The target is an AsnC/Lrp ligand binding domain-containing transcription regulator from Rhodobacterales.

Target sequence: MSTCVFIQIRCKPGTTYKVAEEIALREIHSELYSTSGEYDLLMKLYIPGDEDVGKYINDHLLVIENIERSLTTMTFKVF

Starting antibody Fv, numbered sequentially along each chain: VH: QITLKESGPTLVKPTQTLTLTCTFSGFSFSRQFVAVSWIRQPPGKALEWLASIDYRGDKYNNPSLKSRLTVTKDTSKNQVVLTMTNMDPVDTATYYCARALTLFGDGFLFTVWGQGTLVTVSS VL: DIQMTQSPSSLSTSVGDRVTITCRASQGIGEILAWYQQKPGKAPKLLIYAADSLYSGVASRFSGSGSGTDFTFTISSLQPEDVATYFCQQYLVSPVTFGQGTKLEIK

Folding the sequences together gives this model.
């Protein structure tokens, strides 16, 4: 069973498209959007149920250059 | 592992219609930004982009060949089909399909290529 | 359409040498440029995207730089397996277009 999470990503100024392209090339995302406000990108992804969520994010997302911070929102139930 | 393979005729007569099929595995159109593209390369010459179809089903043709090209996909079979009408000896080339990323407007970055198939157009 | 012009068209050098290839776009393309390697009889292979970013699994001796209209591809120390034709490509707008290629050989 996979876990659905949402991650808000803040990129270094001027690098949002570069970060988005890297996410897409690594096929991390299910969906990816540019956003206004404190964060630049909103990503939906599914993490394999046998994976440590924190380790998965570290290994796949946080290795990408130009990410300044991220905020992960776990989900529990789909209505 | 992502793979793509082109199939179809290797010899076509002038004026005939070429139909090529790209069969792929290891990815699908369910992921945002995915596309499959057709690119050709005449012997010893530069690569030329022909057509793409993206994850939304939107189709893109090179304007220089626009009326000759049709691209379609069958997501259940992991296939993309190129049809090119009114073939001419100048269309002799190796034809590739490629997995593409479409993030910027109507541009395409080709991340994984098939092995290619040589199509000879001869009378 | 955006035309891509490569220089030189061919290059012969020695193993261990630094190789530099340039690519010029007829219009500004920001950093939306890729470099491909094509060995004889084989399909192209993506090396560099976004002008300076290595694609997954690509050796670190390959690098790229530039923005706007002028771009450079470098092999820091040429290896025997690097014999190939190299192409630049803009992927900002359709029709996406390629340079004419640079054939690299070993003396």
């Amino acid at each position: 069973m996979s876990t659905c999470v949402f991650i808000q990503i803040r990129c270094k100024p001027g690098t949002t498209y570069k970060v988005a392209e890297e996410i897409a090339l690594r096929e991390i995302h299910s969906e990816l959007y540019s956003t206004s406000g404190e964060y630049d990108l909103l990503m939906k992804l599914y993490i394999p149920g046998d994976e440590d969520v924190g380790k998965y994010i570290n290994d796949h997302l946080l290795v990408i250059e130009n990410i300044e911070r991220s905020l992960t929102t776990m989900t529990f139930k789909v209505f | 592992q992502i793979t793509l393979k082109e199939s179809g005729p290797t010899l076509v007569k002038p004026t005939q219609t070429l139909t090529l099929t790209c069969t792929f595995s290891g990815f699908s159109f369910s992921r945002q930004f995915v596309a499959v593209s057709w690119i050709r390369q005449p012997p010893g010459k530069a690569l030329e982009w022909l057509a793409s179809i993206d994850y939304r089903g939107d189709k893109y043709n090179n304007p220089s060949l626009k009326s000759r090209l049709t691209v379609t996909k069958d997501t259940s079979k992991n296939q993309v089909v190129l049809t090119m009408t009114n073939m001419d000896p100048v269309d002799t080339a190796t034809y590739y399909c490629a997995r593409a990323l479409t993030l910027f407007g109507d541009g395409f970055l080709f991340t994984v290529w098939g092995q290619g198939t040589l199509v000879t157009v001869s009378s | 359409d955006i035309q891509m012009t490569q220089s030189p068209s061919s290059l012969s050098t020695s193993v261990g040498d630094r190789v530099t290839i340039t690519c010029r776009a007829s219009q500004g393309i920001g950093e939306i440029l890729a470099w491909y390697q094509q060995k004889p009889g084989k399909a192209p292979k993506l090396l560099i995207y976004a002008a300076d970013s290595l694609y997954s699994g690509v050796a670190s001796r390959f690098s790229g730089s530039g923005s706007g209209t002028d771009f450079t591809f470098t092999i820091s120390s040429l290896q025997p397996e690097d014999v190939a034709t190299y192409f630049c490509q803009q992927y900002l707008v359709s029709p996406v277009t390629f340079g004419q290629g640079t054939k690299l050989e070993i003396k």

All structures and binding effects described here are computed, not measured.

## Heavy-chain T111→I

What would you expect T111→I, in heavy-chain CDR-H3, to do to binding strength, if anything?

It is predicted to strengthen it. Threonine only grazes target L25, whereas isoleucine packs against it. The better hydrophobic match probably outweighs the loss of packing between heavy-chain R99 and target E27. This mutant becomes the working design.

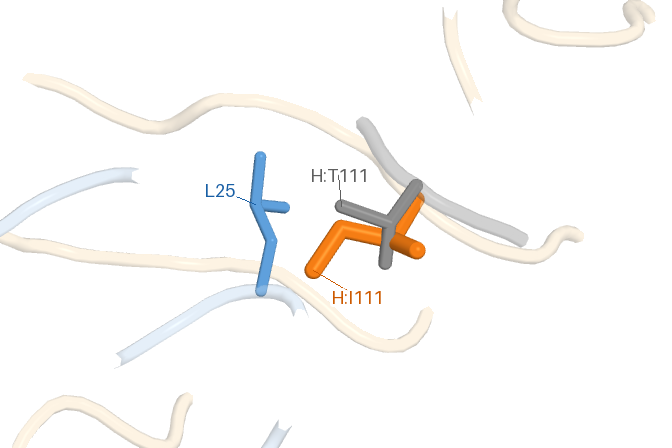
Heavy-chain T111→I beside target L25, with the old side chain gray, the new one orange and the target blue. Only one of the repeated predictions is pictured each time, with dashes for its possible hydrogen bonds; the text follows the consensus of the predictions, so the two can differ.

## Light-chain A50→T

Say we engineer A50→T into light-chain CDR-L2. Gain, loss, or no real change in binding?

No real change is predicted. Alanine hardly reaches target K18 and E21, while threonine rests against K18 and hydrogen-bonds to E21. Shifts elsewhere may offset this, including lost packing between heavy-chain F104 and target E21. The working design keeps alanine.

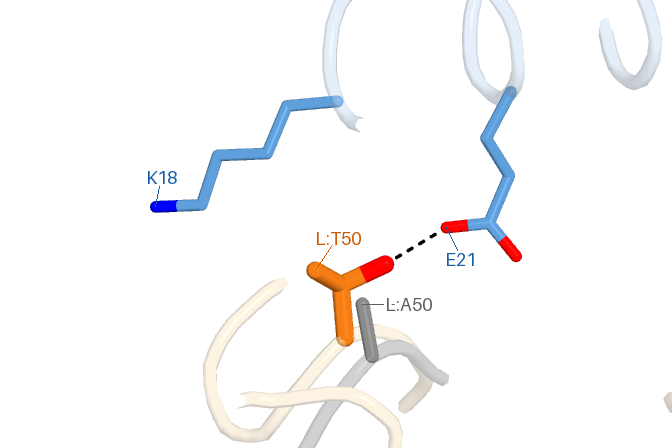
Light-chain A50→T with target K18 and E21.

## Heavy-chain R31→T

With R31→T in heavy-chain CDR-H1, is binding tightened or loosened?

Loosened, by the look of the model. Arginine lies against target loop residues E27 and H29 and hydrogen-bonds to their backbone. Threonine seems too short to do the same and merely brushes H29. Arginine stays.

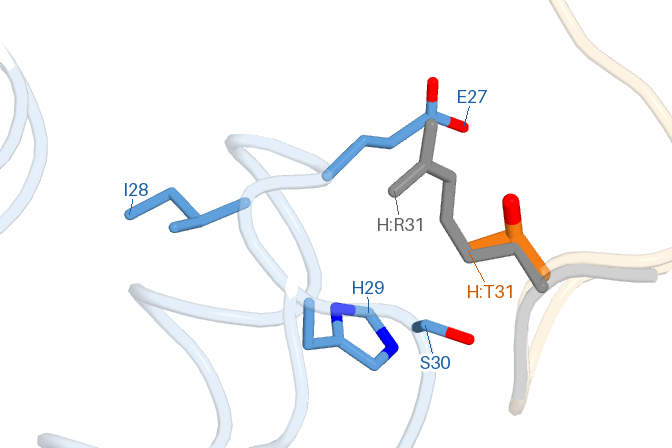
Heavy-chain R31→T with target E27, I28, H29 and S30.

## Heavy-chain F33→W

How would you expect F33→W, in heavy-chain CDR-H1, to affect binding?

It is predicted to weaken it greatly. Phenylalanine sits against target H29 and L32. The mutant cannot be placed reliably on the target, so its contacts are unknown, though the larger ring may simply not fit. The mutation is dropped.

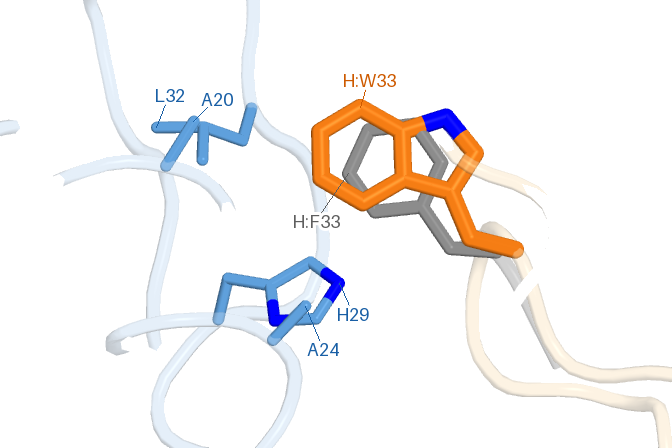
Heavy-chain F33→W with target A20, A24, H29 and L32.

## Heavy-chain F29→L

Suppose we put F29→L into heavy-chain CDR-H1. Gain, loss, or no real change?

A predicted gain. Neither residue keeps a stable contact with the target, so the effect is presumably indirect, perhaps through the shape of the loop. Heavy-chain F33 now reaches target A24, but heavy-chain R31 loses its packing on target E27 and H29, and heavy-chain Q32 loses a backbone hydrogen bond to that histidine. These shifts do not clearly explain the gain. The mutation joins the working design.

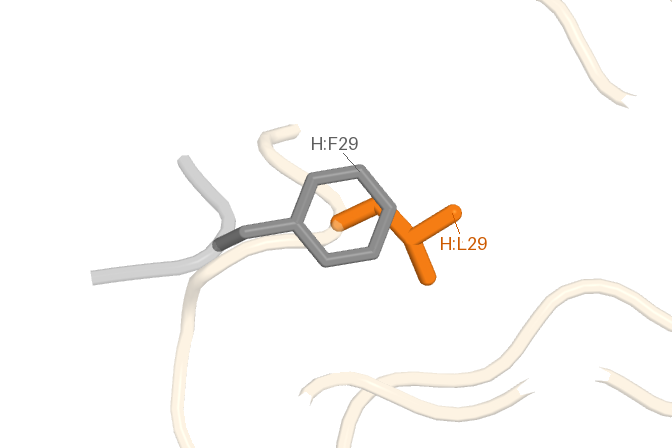
Heavy-chain F29→L, with no target residue near enough to be drawn.

## Light-chain Y49→W and A50→E

With light-chain Y49→W in the framework and A50→E next to it, is binding tightened or loosened?

Seemingly neither, in the model. Tryptophan lies against target E21, E22 and L25 but gives up tyrosine's hydrogen bond to E22. Glutamate meets target K18 and E21 more fully than alanine, at the price of a negative charge near E21. Target K18 also trades a salt bridge with light-chain E31 for a hydrogen bond with light-chain S53. These effects may cancel, and neither mutation is kept.

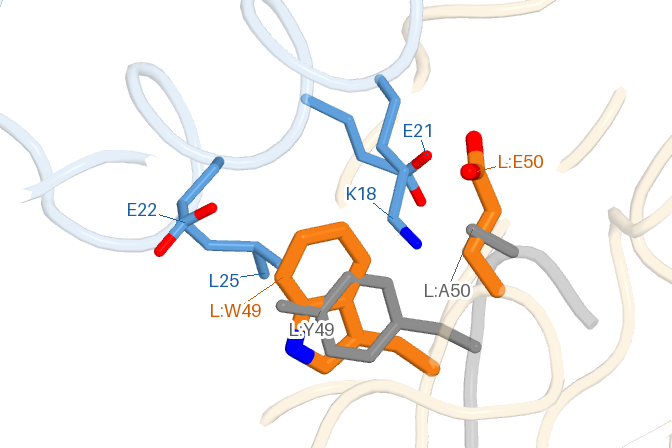
Light-chain Y49→W and A50→E with target K18, E21, E22 and L25.

## Heavy-chain Q32→T

What, if anything, should Q32→T in heavy-chain CDR-H1 do to binding?

The prediction is much weaker binding. Glutamine packs against target H29 and E31 and hydrogen-bonds to the backbone of L32, in a target strand. Threonine uses its own backbone to bond with target H29 and S30, but no longer contacts E31 or L32, which suggests that reaching along the strand matters. Glutamine stays.

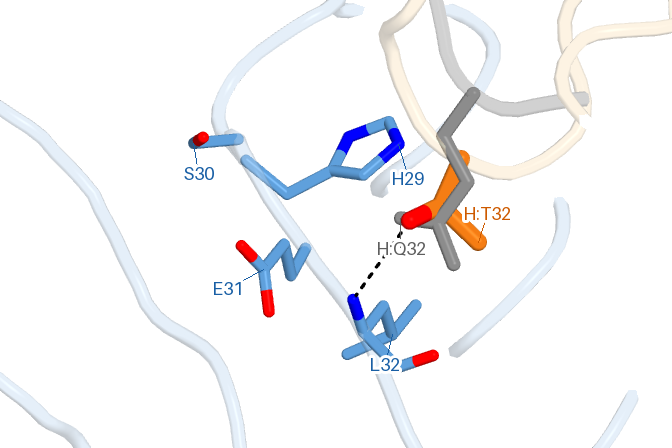
Heavy-chain Q32→T with target H29, S30, E31 and L32.

## Light-chain Y91→R

Say we build Y91→R into light-chain CDR-L3. Gain, loss, or no real change?

No real change, as computed. Tyrosine packs against target E21 and hydrogen-bonds to it, while arginine forms a salt bridge with it. One way of engaging this acidic side chain appears about as good as the other. The working design keeps tyrosine.

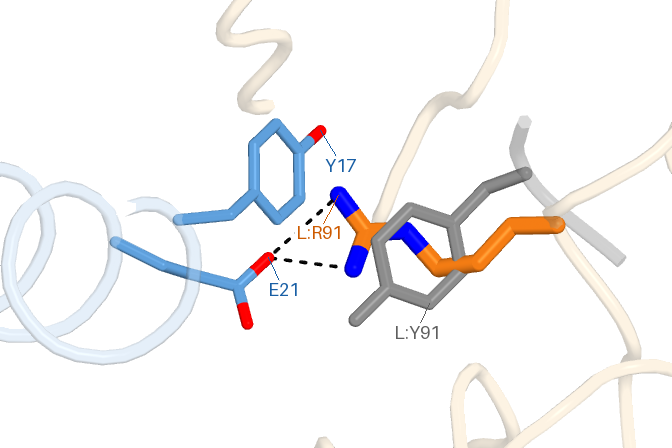
Light-chain Y91→R with target Y17 and E21.

## Heavy-chain F33→N

Does heavy-chain F33→N tighten or loosen binding?

It loosens predicted binding sharply. In the working design, phenylalanine nestles against target A24, H29 and L32. The smaller, polar asparagine only skims H29, probably leaving this largely nonpolar patch uncovered. The salt bridge between heavy-chain R31 and target E27 also disappears. The mutant is set aside.

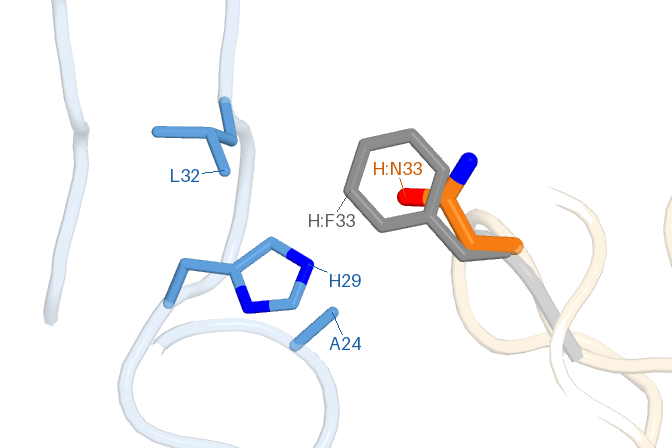
Heavy-chain F33→N with target A24, H29 and L32.

## Heavy-chain Q32→G

What effect on binding would you expect from heavy-chain Q32→G?

A large weakening is predicted. No dependable bound structure emerges, so contacts cannot be compared. Glycine has no side chain to replace glutamine's on target H29, E31 and L32, and it may also make the loop more flexible. The working design is unchanged.

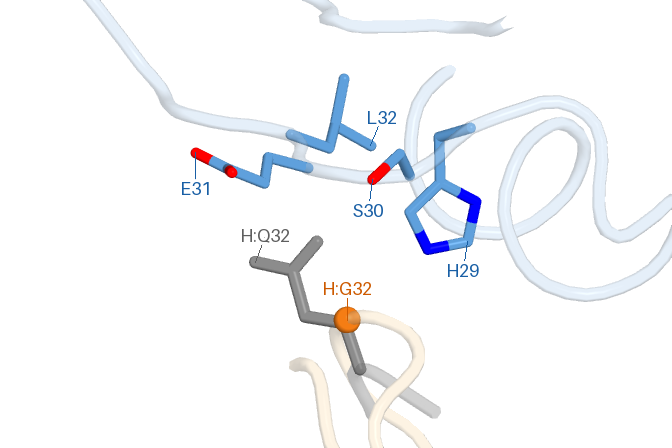
Heavy-chain Q32→G with target H29, S30, E31 and L32.

## Heavy-chain R31→N and I111→E

Suppose we combine heavy-chain R31→N and I111→E. Gain, loss, or no real change?

A computed loss. Asparagine makes only glancing contact with target E27, giving up arginine's salt bridge to it and the hydrogen bonds to the backbone of E27 and H29. Glutamate still packs against target L25, as isoleucine does, but brings a charge to a hydrophobic contact. Either mutation could be responsible, and neither is kept.

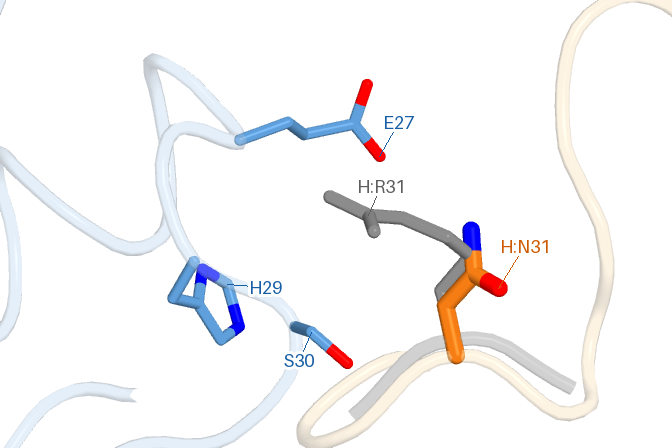
Heavy-chain R31→N with target E27, H29 and S30.

## Heavy-chain F33→M

With heavy-chain F33→M, is binding tightened or loosened?

Greatly loosened, according to the model. Methionine touches target A24, H29 and L32 just as phenylalanine does, and although light-chain I32 loses its packing on target Y17, the contacts do not readily explain so large a drop. A flat, rigid ring may fill the site better than a flexible chain. Phenylalanine stays.

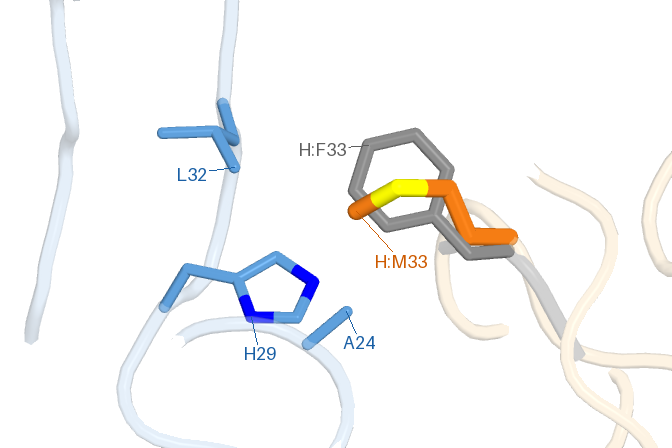
Heavy-chain F33→M with target A24, H29 and L32.

## Heavy-chain Q32→Y

How, if at all, would you expect heavy-chain Q32→Y to change binding?

It is predicted to weaken it severely. Tyrosine retains glutamine's packing on target E31 but loses both the contact with H29 and the hydrogen bond to the L32 backbone. Heavy-chain F33 also comes away from target A24. Bulk seems no substitute for a well-placed amide, and the mutation is dropped.

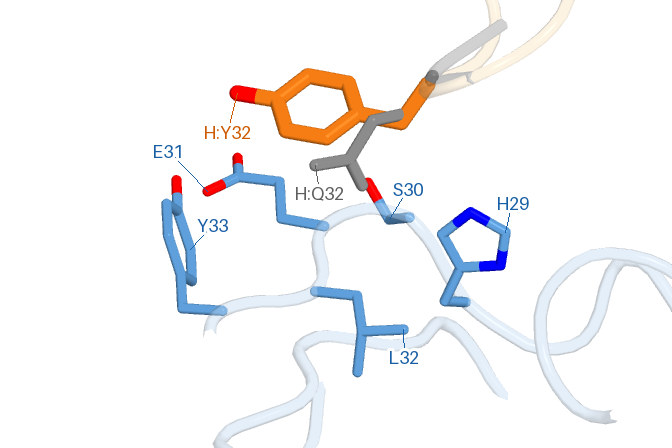
Heavy-chain Q32→Y with target H29, S30, E31, L32 and Y33.

## Heavy-chain F33→G and A100→S

Say we pair heavy-chain F33→G with A100→S in CDR-H3. Gain, loss, or no real change?

A large predicted loss. Glycine gives up the ring's packing on target A24, H29 and L32, while heavy-chain position 100 has no lasting target contact as alanine or serine. The missing ring is the likelier cause, though this mutant cannot separate the two. Neither is carried forward.

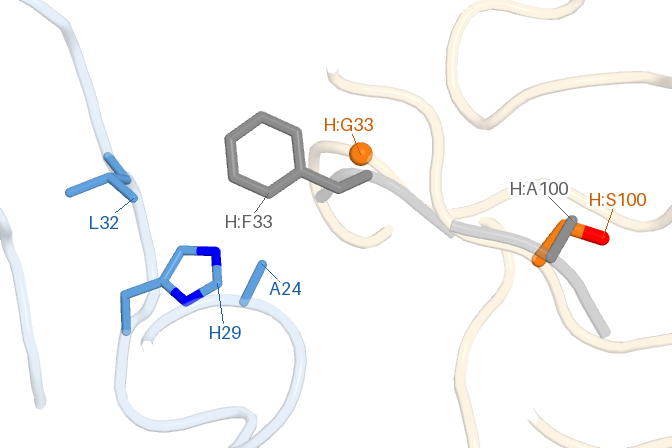
Heavy-chain F33→G and A100→S with target A24, H29 and L32.

## Heavy-chain F104→I and light-chain A50→R

With heavy-chain F104→I in CDR-H3 and light-chain A50→R, is binding tightened or loosened?

Tightened, going by the prediction. Isoleucine keeps phenylalanine's contact with target Y17 and adds E21. Arginine reaches much further than alanine, lying against target K18 and E22 and forming salt bridges with E21 and E22. A positive charge plausibly suits these acidic helix residues, but the credit cannot be assigned to either mutation alone.

Elsewhere, light-chain D52 loses its salt bridge to target K18, and heavy-chain L103 its packing on target E21. Both mutations enter the working design.

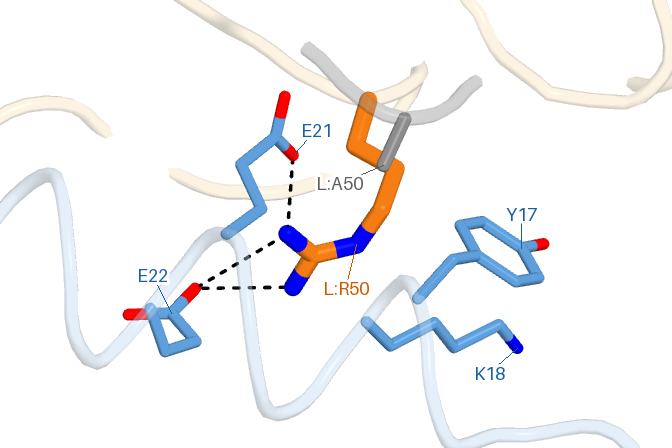
Light-chain A50→R with target Y17, K18, E21 and E22.

## Heavy-chain L103→F and light-chain I32→L

What would you expect from heavy-chain L103→F in CDR-H3 together with light-chain I32→L in CDR-L1?

Far weaker binding is predicted. Phenylalanine extends the contact at heavy-chain position 103 from target A20 to Y17 and E21 as well. However, light-chain position 32 stops packing on target Y17 and only brushes E21. Light-chain E31 loses its hydrogen bond to target Y17, and heavy-chain I104 and light-chain Y91 lose packing on target E21. The ring may crowd its neighbors, or the new leucine may fit poorly. Neither is kept.

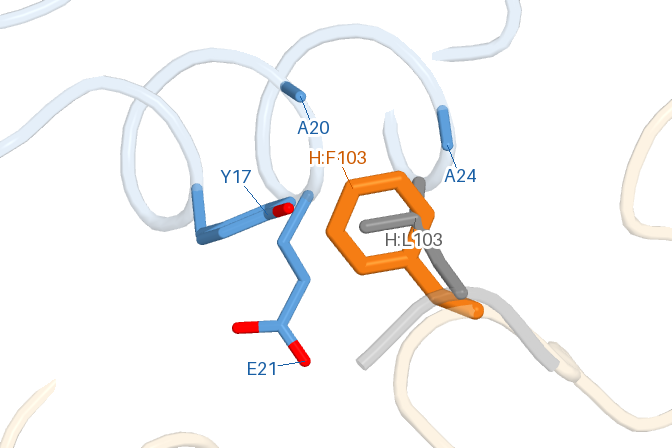
Heavy-chain L103→F with target Y17, A20, E21 and A24.

## Heavy-chain R31→Q

Suppose we introduce heavy-chain R31→Q. Gain, loss, or no real change?

A loss, as modelled. Arginine packs against target E27 and H29 and hydrogen-bonds to both, whereas glutamine scarcely meets E27. As with threonine and asparagine, a polar side chain without arginine's length and charge seems unable to hold this loop. Arginine stays.

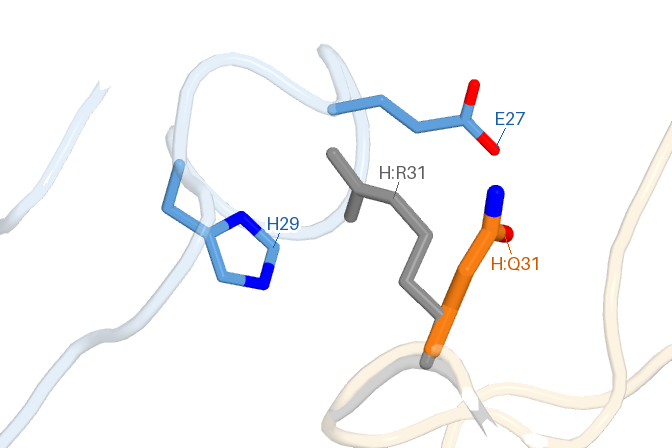
Heavy-chain R31→Q with target E27 and H29.

## The resulting design

The best design of the series carries heavy-chain F29→L, F104→I and T111→I with light-chain A50→R. It is predicted to bind far better than the starting antibody, and its interface is modelled with confidence.

Its sequence: VH: QITLKESGPTLVKPTQTLTLTCTFSGFSLSRQFVAVSWIRQPPGKALEWLASIDYRGDKYNNPSLKSRLTVTKDTSKNQVVLTMTNMDPVDTATYYCARALTLIGDGFLFIVWGQGTLVTVSS VL: DIQMTQSPSSLSTSVGDRVTITCRASQGIGEILAWYQQKPGKAPKLLIYRADSLYSGVASRFSGSGSGTDFTFTISSLQPEDVATYFCQQYLVSPVTFGQGTKLEIK

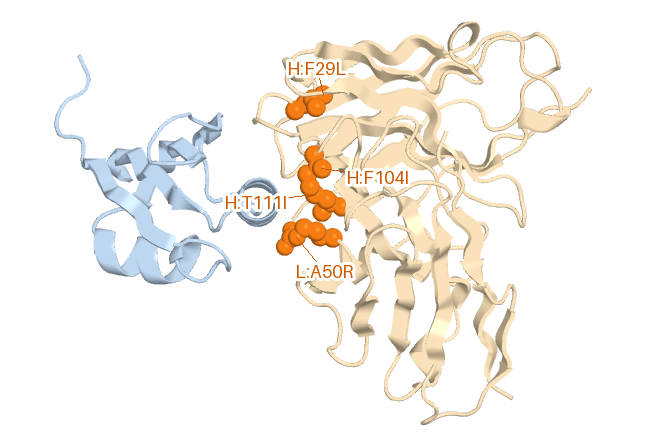
The whole final complex, with the target pale blue, the binder pale orange and the side chains that differ from the start as orange spheres.

## What this target wants

The predictions favor keeping heavy-chain R31, Q32 and F33: a long, positive side chain for the target loop at E27 and H29, an amide that reaches the backbone of target L32, and a phenyl ring against target A24, H29 and L32. Nearby, they prefer leucine to phenylalanine at heavy-chain position 29.

Along the target helix, they favor hydrophobic heavy-chain I111 against target L25, and the combination of heavy-chain I104 on target Y17 and E21 with positive light-chain R50 beside target E21 and E22. Light-chain positions 49, 50 and 91 appear comparatively tolerant.

They weigh most heavily against replacing heavy-chain Q32 or F33, even with another aromatic or hydrophobic residue at 33, and against pairing heavy-chain L103→F with light-chain I32→L. Shorter, uncharged side chains at heavy-chain position 31 carry a smaller but clear predicted cost.